# Fitting a Nanobody to the Charged Loops of an Acyl Dehydratase

The site on this target poses a mixed chemical problem. At the end of one helix sit R44, E45 and K46, all charged, and the chain then turns through a small loop, G47, Y48 and P49. Beside it lies a second loop carrying E85, R86, P87 and V89, and a third patch is formed by D123, S127, L128 and V129. A binder has to cover greasy surface and satisfy charges and exposed backbone within the same small area.

The target is an acyl dehydratase from Bacillales, possibly a single domain of it. All structures and binding effects described here are computer predictions; nothing was measured.

Target sequence: MLDTSAIGTKTEWTTVEVEKGSIKAFADALGDDNPLYCDEEYAREKGYPSIVAPPTFPATFHLPKPGLDLELSRTLHGEQEFVYERPIVAGDILHCISELVDVYERDGKRKMTFYVLETRGEDSNGSLVYTGRTTIIYR

The binder is a nanobody, numbered sequentially along the chain shown, so its numbers differ from standard antibody schemes.

Starting binder sequence: EVQLVESGGGLVQAGGSLRLSCVASGITISNHFLAWYRQPPGNERDWVATIIKQFTYYADSVKGRFTVSRDNAKNTLYLQMNSLEPEDTATYYCWDNNSEIWGQGTLVTVSS

Predicted complex (target, then binder):
């Protein structure tokens, strides 16, 4: 029987400092040579205060999972989606909190449980910068 | 025709203040990525300030002295410039990243 009692559980807030080196390394790993990700002068000519993180950059954040005590060897990461109010830029200090917003099962060769997490990333003034949605697959 | 028109420039003594305006016509700029740049005499155009929705950013040289803002009802971008220094002398341009349109510029001269 599926246990949904953890829905609504939130993490503690986690502070993420967005560093230039991390942005450049991530862009390089993607093979994306867009100058916005590595050239500060170019970024400033386009109106940004510094280099810009690629849209999937929050996937690199080391964030806690809300109220889940799952065996790591049985977990897989499913879909990730990110929605932005503005781009993330180098020098941002983001305050992130995650919530377990859904739990459901699918039957197949093995029963799989899907945990849907929603992350809210705010700036230091409490303004929303991005929302992330991540699915964890537990087999 | 889509236009950005700057105004409010002029001659001011060091320590003084000016407010620049950039009025948009032919487009609505209410959610646009907008910026101010300046070009000192004989030099390259430099980034000054940016506003994206409610988020604002400033070049280090102007932080604490300049404030960028937007009045959506008037379709206008502003730059409030306080504690002006002779090094702030430049032609100031507004830029709309979304439409990639520049204004024609307004001259600010700060005398010592």
């Amino acid at each position: 029987m599926l246990d949904t009692s953890a829905i609504g559980t939130k993490t503690e807030w986690t502070t993420v400092e967005v560093e230039k080196g991390s942005i450049k390394a991530f862009a390089d790993a993607l093979g994306d040579d867009n100058p916005l990700y590595c050239d500060e002068e170019y970024a400033r000519e386009k109106g940004y205060p510094s280099i810009v993180a690629p849209p999937t950059f929050p996937a690199t954040f080391h964030l806690p999972k809300p109220g889940l005590d799952l065996e790591l060897s049985r977990t897989l990461h499913g879909e990730q989606e990110f929605v932005y109010e503005r781009p993330i830029v180098a020098g941002d200090i983001l305050h992130c909190i995650s919530e377990l917003v859904d739990v459901y099962e699918r039957d197949g060769k093995r029963k799989m449980t899907f945990y849907v997490l929603e992350t809210r990333g705010e700036d230091s003034n409490g303004s929303l910068v991005y929302t992330g949605r991540t699915t964890i697959i537990y087999r | 025709e889509v236009q950005l028109v700057e105004s409010g420039g002029g001659l001011v003594q060091a320590g003084g203040s000016l407010r620049l305006s950039c009025v948009a016509s032919g487009i609505t700029i209410s959610n646009h990525f907008l910026a101010w740049y300046r070009q000192p005499p004989g030099n390259e155009r430099d980034w000054v300030a940016t506003i994206i929705k409610q988020f604002t950013y400033y070049a280090d040289s102007v932080k604490g002295r300049f404030t960028v803002s937007r009045d959506n009802a008037k379709n206008t971008l502003y730059l409030q410039m306080n504690s002006l220094e002779p090094e702030d002398t430049a032609t100031y341009y507004c830029w709309d990243n979304n439409s990639e349109i520049w204004g024609q510029g307004t001259l600010v001269t700060v005398s010592s």

In the starting model, binder F33 (CDR1) lies against target G47 and Y48. Binder Y37 and T50 use their side chains to hydrogen-bond to target backbone around G47, and W47 packs nearby. In CDR2, K53 forms a salt bridge with target E85, F55 covers E85, R86, S127 and V129, and Y57 sits on P49 and R86, with a hydrogen bond to R86. Each step below is compared with the template, meaning the best design so far.

## CDR1 and CDR2 over the two loops

Step 1 is the substitution F33L in CDR1, and it is computed to be favorable. L33 keeps the contacts with target G47 and Y48, so a smaller greasy side chain appears to be enough here. Elsewhere, binder K53 adds a hydrogen bond to the backbone of E85, and N97 gains one to the backbone of K46, while W47 loses its contact with G47. L33 joins the template.

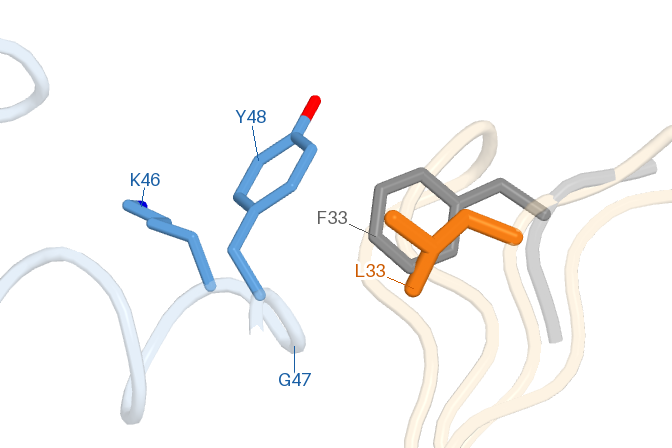
F33L beside target K46, G47 and Y48, with the old side chain in gray, the new one in orange and the target residues in blue. In every panel, a dashed line is a polar contact in that particular model; the text counts only contacts that most of the models share.

Step 2 combines L33I with I52S, a CDR2 change. The modelled interface deteriorates badly, and the template stays as it was. The binder is now predicted to sit elsewhere: I33 only grazes target L2, T4, V103 and Y104, and S52 hydrogen-bonds to D102. In the template, L33 covers G47 and Y48 while I52 rests on R86, and both contacts are gone. The two substitutions came together, so neither can be blamed alone.

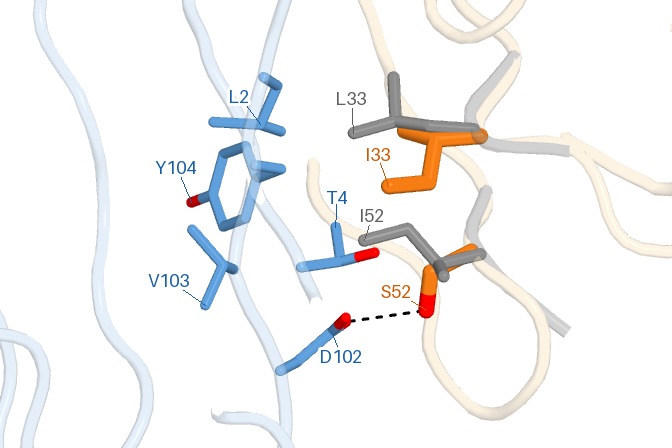
L33I/I52S near target L2, T4, D102, V103 and Y104, with the old binder laid onto the new pose.

Step 3 is F55H, at the tip of CDR2. Predicted affinity falls sharply, and F55 stays. Histidine does find partners: it hydrogen-bonds to target R86 and D123 and to the backbone of L128, and it still touches R86 and S127. It loses V129, however, and binder K53 gives up its hydrogen bond to the backbone of E85. A likely reason is that a polar ring is a poor substitute for a greasy one against V129.

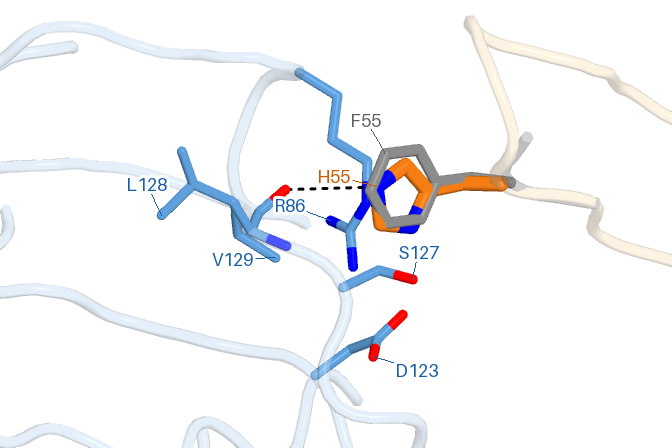
F55H among target R86, D123, S127, L128 and V129.

Step 4 returns to CDR1 with L33R, which is computed to be strongly unfavorable, so L33 remains. The model cannot place this variant reliably, and no new contacts can be read from it. The template's leucine lies on G47 and Y48, close to target K46. Bringing a second positive charge near that lysine probably costs more than the longer side chain can repay.

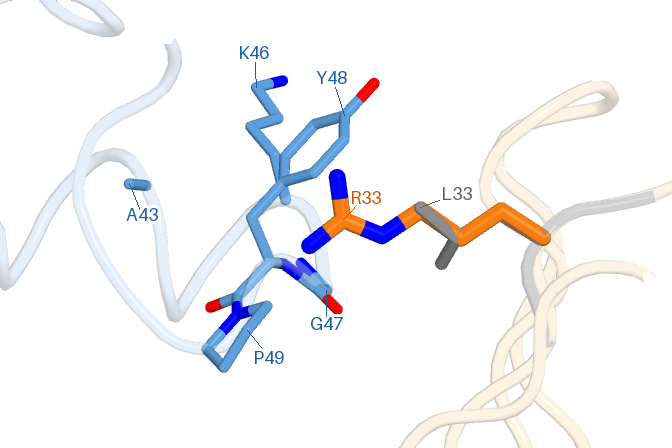
L33R laid onto the template's pose, near target A43, K46, G47, Y48 and P49.

Step 5 is I52G in CDR2. The modelled interface becomes far worse, and I52 is kept. In the template this isoleucine packs against target R86, whereas glycine has no side chain to offer. Losing that greasy contact is a plausible cause, though the variant has no dependable pose in which to check it.

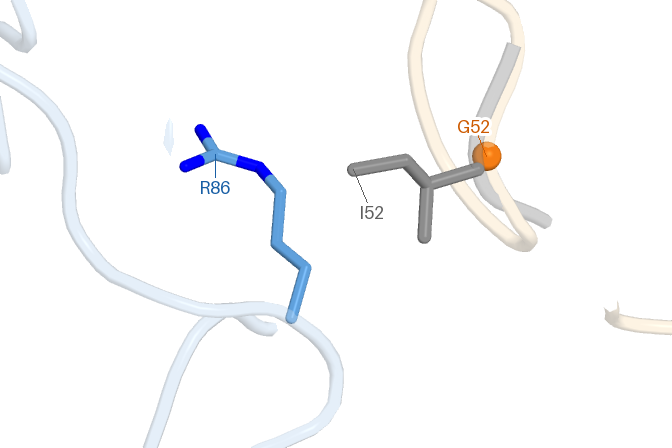
I52G laid onto the template's pose, beside target R86.

## Binder position 57, beside P49 and R86

Step 6 is Y57F, which removes a single hydroxyl group from CDR2. Predicted affinity rises, and F57 enters the template. The hydrogen bond to target R86 disappears, while the packing on P49 and R86 remains. The aromatic ring therefore seems to matter more here than the hydroxyl, perhaps because a polar group is costly to bury.

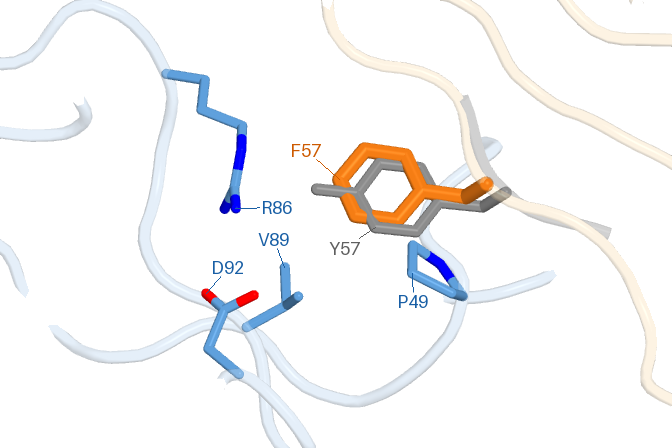
Y57F beside target P49, R86, V89 and D92.

Step 7 tries F57H at the same position. It is computed to be highly unfavorable, and the template is unchanged. Histidine is also a ring, but a smaller and more polar one, which is probably a weaker match for the surface of P49 and R86. No trustworthy pose emerges, so its actual contacts are unknown.

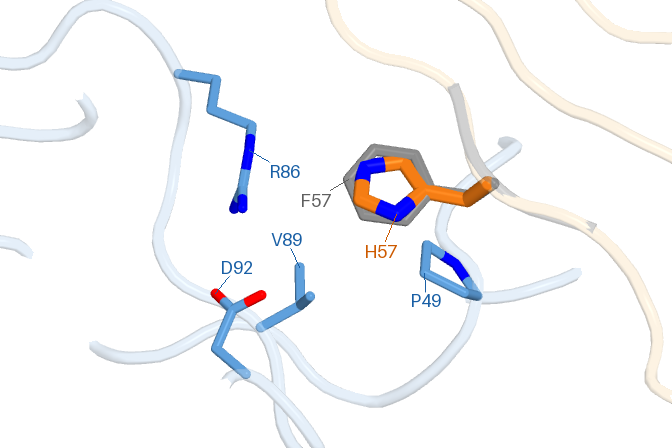
F57H laid onto the template's pose, beside target P49, R86, V89 and D92.

Step 8 is F57D. The modelled interface again deteriorates by a wide margin, and F57 holds its place. On paper, an aspartate could pair with target R86. Yet it has no ring to lay over P49, and that loss may outweigh any attraction between the charges. Here too the prediction settles on no clear arrangement.

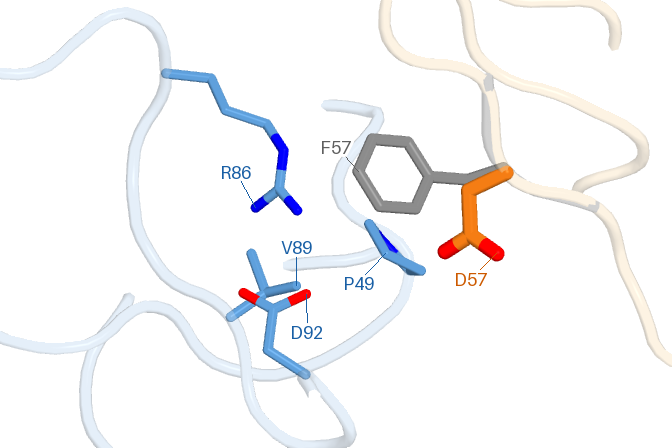
F57D laid onto the template's pose, beside target P49, R86, V89 and D92.

Step 9 pairs S30K, in CDR1, with F57W. Together they are computed to be favorable, and both are carried forward. W57 keeps P49 and R86 and adds target Y48 and V89, while binder T50 now also packs on G47. K30, like S30 before it, has no steady contact with the target. The contacts point to the larger aromatic surface of tryptophan as the likelier source of the gain, but the pair was never separated.

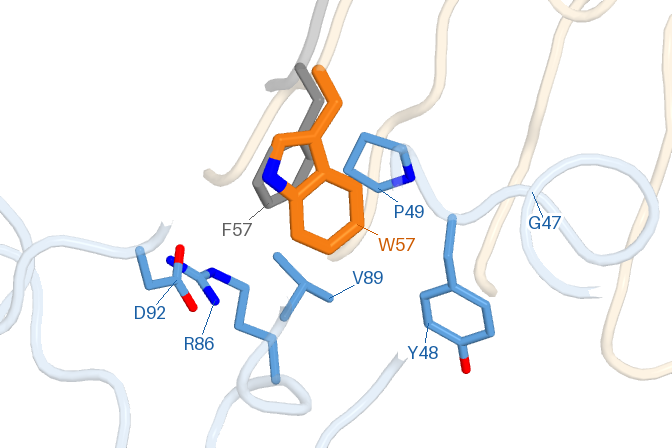
F57W among target G47, Y48, P49, R86, V89 and D92.

## From CDR1 across to CDR3

Step 10 is H32K, in CDR1. Predicted affinity hardly moves, and H32 stays in the template. Neither side chain makes a steady contact with the target, which fits the flat result: this position appears to point away from the interface.

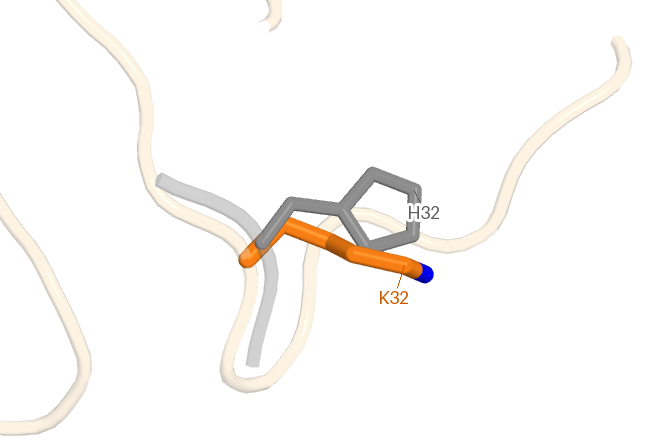
H32K, with no target residue close enough to be drawn.

Step 11 is A35P, also in CDR1. The modelled interface neither improves nor deteriorates appreciably, so A35 is retained. Alanine only brushes target G47, whereas proline packs on it. The extra contact brings no predicted benefit, and the contacts do not show why.

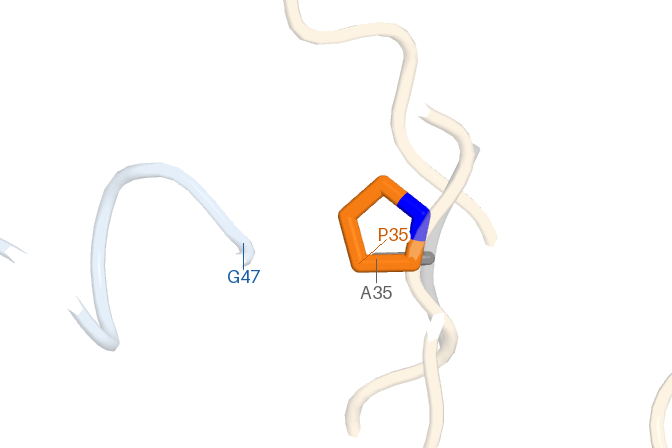
A35P beside target G47.

Step 12 joins I52Y and W57V, both in CDR2. The combination is computed to be very unfavorable, and neither is adopted. In the template, I52 rests on target R86, and W57 spans Y48, P49, R86 and V89. Valine is greasy but has far less surface than tryptophan, which may explain part of the loss. With no reliable pose and two substitutions at once, the shares cannot be assigned.

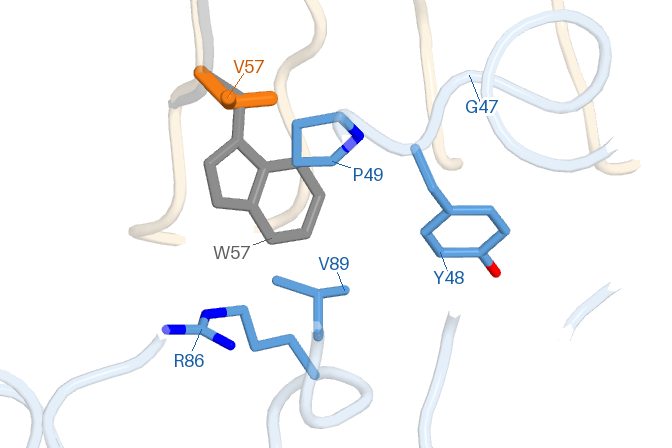
W57V laid onto the template's pose, among target G47, Y48, P49, R86 and V89.

Step 13 moves to CDR3 with E100D. Predicted affinity is about the same, and E100 stays. The glutamate forms a salt bridge with target K46. Aspartate carries the same charge on a shorter side chain, and it makes no steady contact, probably because it falls short. The modelled salt bridge therefore seems to contribute little.

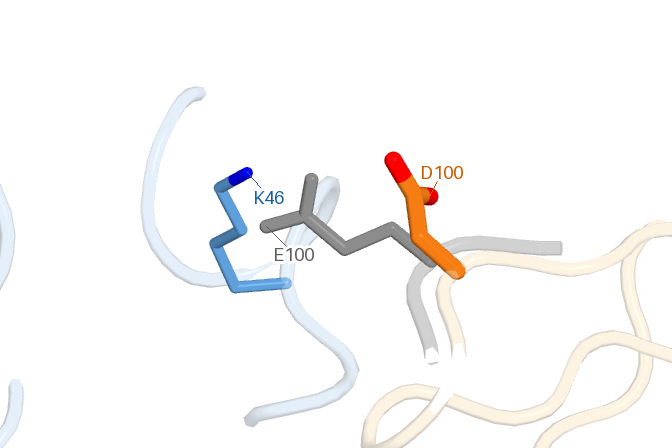
E100D beside target K46.

## The middle and tip of CDR2

Step 14 is T50Y. The modelled interface deteriorates severely, and T50 is kept. Threonine's small side chain packs on target G47 and hydrogen-bonds to its backbone. Tyrosine is much bulkier and probably does not fit in the same space, although the model gives no firm pose to confirm this.

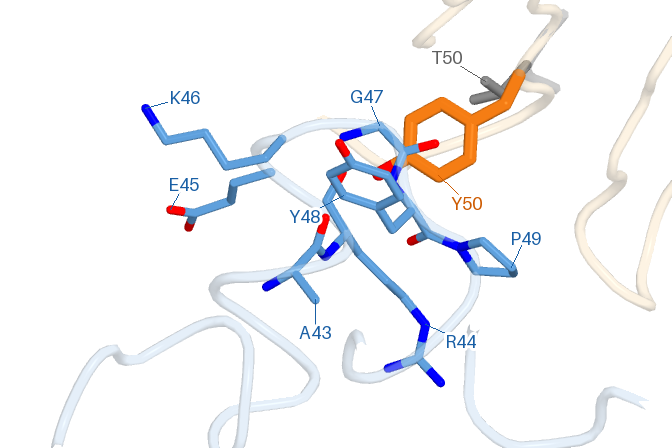
T50Y laid onto the template's pose, near target A43, R44, E45, K46, G47, Y48 and P49.

Step 15 brings F55H back, now on the template that carries K30 and W57. Predicted affinity falls, plainly but less steeply than in step 3, and F55 stays. H55 again hydrogen-bonds to target R86, D123 and the backbone of L128. It again loses V129, and this time E85 as well, while K53 drops its hydrogen bond to the E85 backbone. The added polar contacts do not appear to make up for the lost packing.

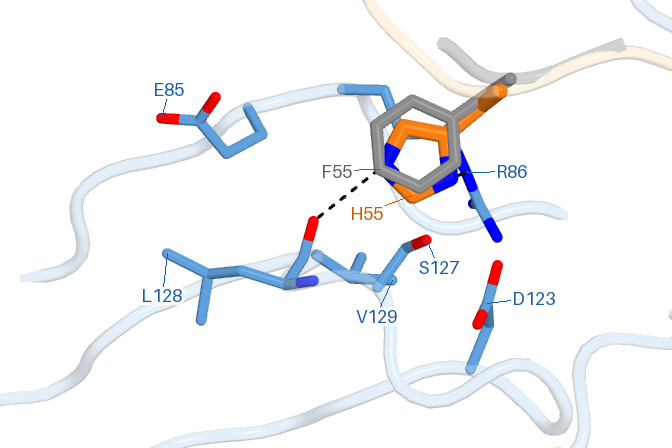
F55H among target E85, R86, D123, S127, L128 and V129.

Step 16 is F55Y, which is computed to be unfavorable, so the template keeps phenylalanine. Y55 holds on to target E85, R86 and S127 and adds a hydrogen bond to the backbone of L128. It loses V129, as histidine did, and binder W57 loses Y48. Once more, a polar group at this position seems to be a poor exchange for greasy contact.

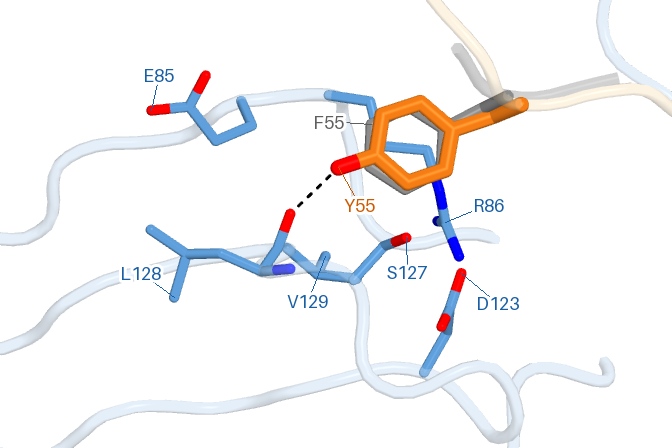
F55Y among target E85, R86, D123, S127, L128 and V129.

## The overall best design

The best design is the template that came out of step 9. It differs from the starting binder by S30K, F33L and Y57W, and its predicted affinity is far higher than the start's.

Final binder sequence: EVQLVESGGGLVQAGGSLRLSCVASGITIKNHLLAWYRQPPGNERDWVATIIKQFTWYADSVKGRFTVSRDNAKNTLYLQMNSLEPEDTATYYCWDNNSEIWGQGTLVTVSS

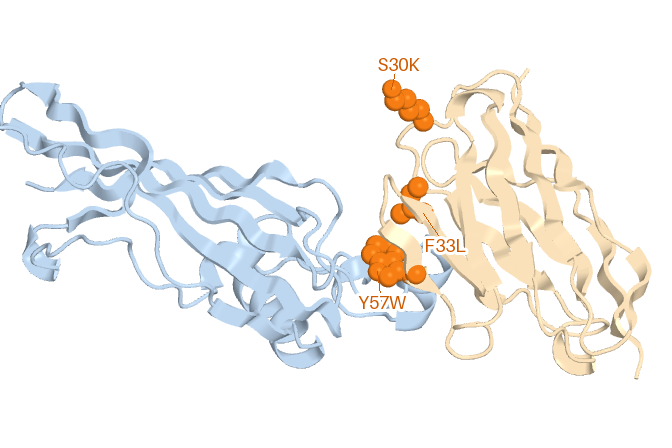
The whole final complex, with the target in pale blue, the binder in pale orange and the side chains that differ from the start as orange spheres.

## What this target wants from a binder

The predictions favor greasy side chains at a few central positions. Over target G47 and Y48, binder position 33 wants an uncharged, greasy residue: leucine is favored over phenylalanine, and arginine should be avoided. Isoleucine was seen only alongside I52S, so its own effect is open. Position 57 wants a flat, broad aromatic against P49 and R86. Phenylalanine is favored over tyrosine, and tryptophan looks better still, though it arrived with S30K. Histidine and aspartate are to be avoided there.

Position 55 wants phenylalanine, which reaches V129; histidine and tyrosine gain hydrogen bonds but lose that contact, and both are predicted to be worse. Position 52 favors isoleucine on R86, and glycine is a poor replacement. Position 50 wants a small side chain that can hydrogen-bond to the G47 backbone, as threonine does, and not a bulky tyrosine.

Binder Y37, W47, K53 and N97 also make contacts in the final model, including the salt bridge from K53 to E85, but they were never varied, so their importance is untested. Positions 32, 35 and 100 tolerated the one substitution tried at each. The broader lesson is that a new hydrogen bond or salt bridge is not automatically a gain: at this site, the predictions favor keeping well-matched greasy contact first.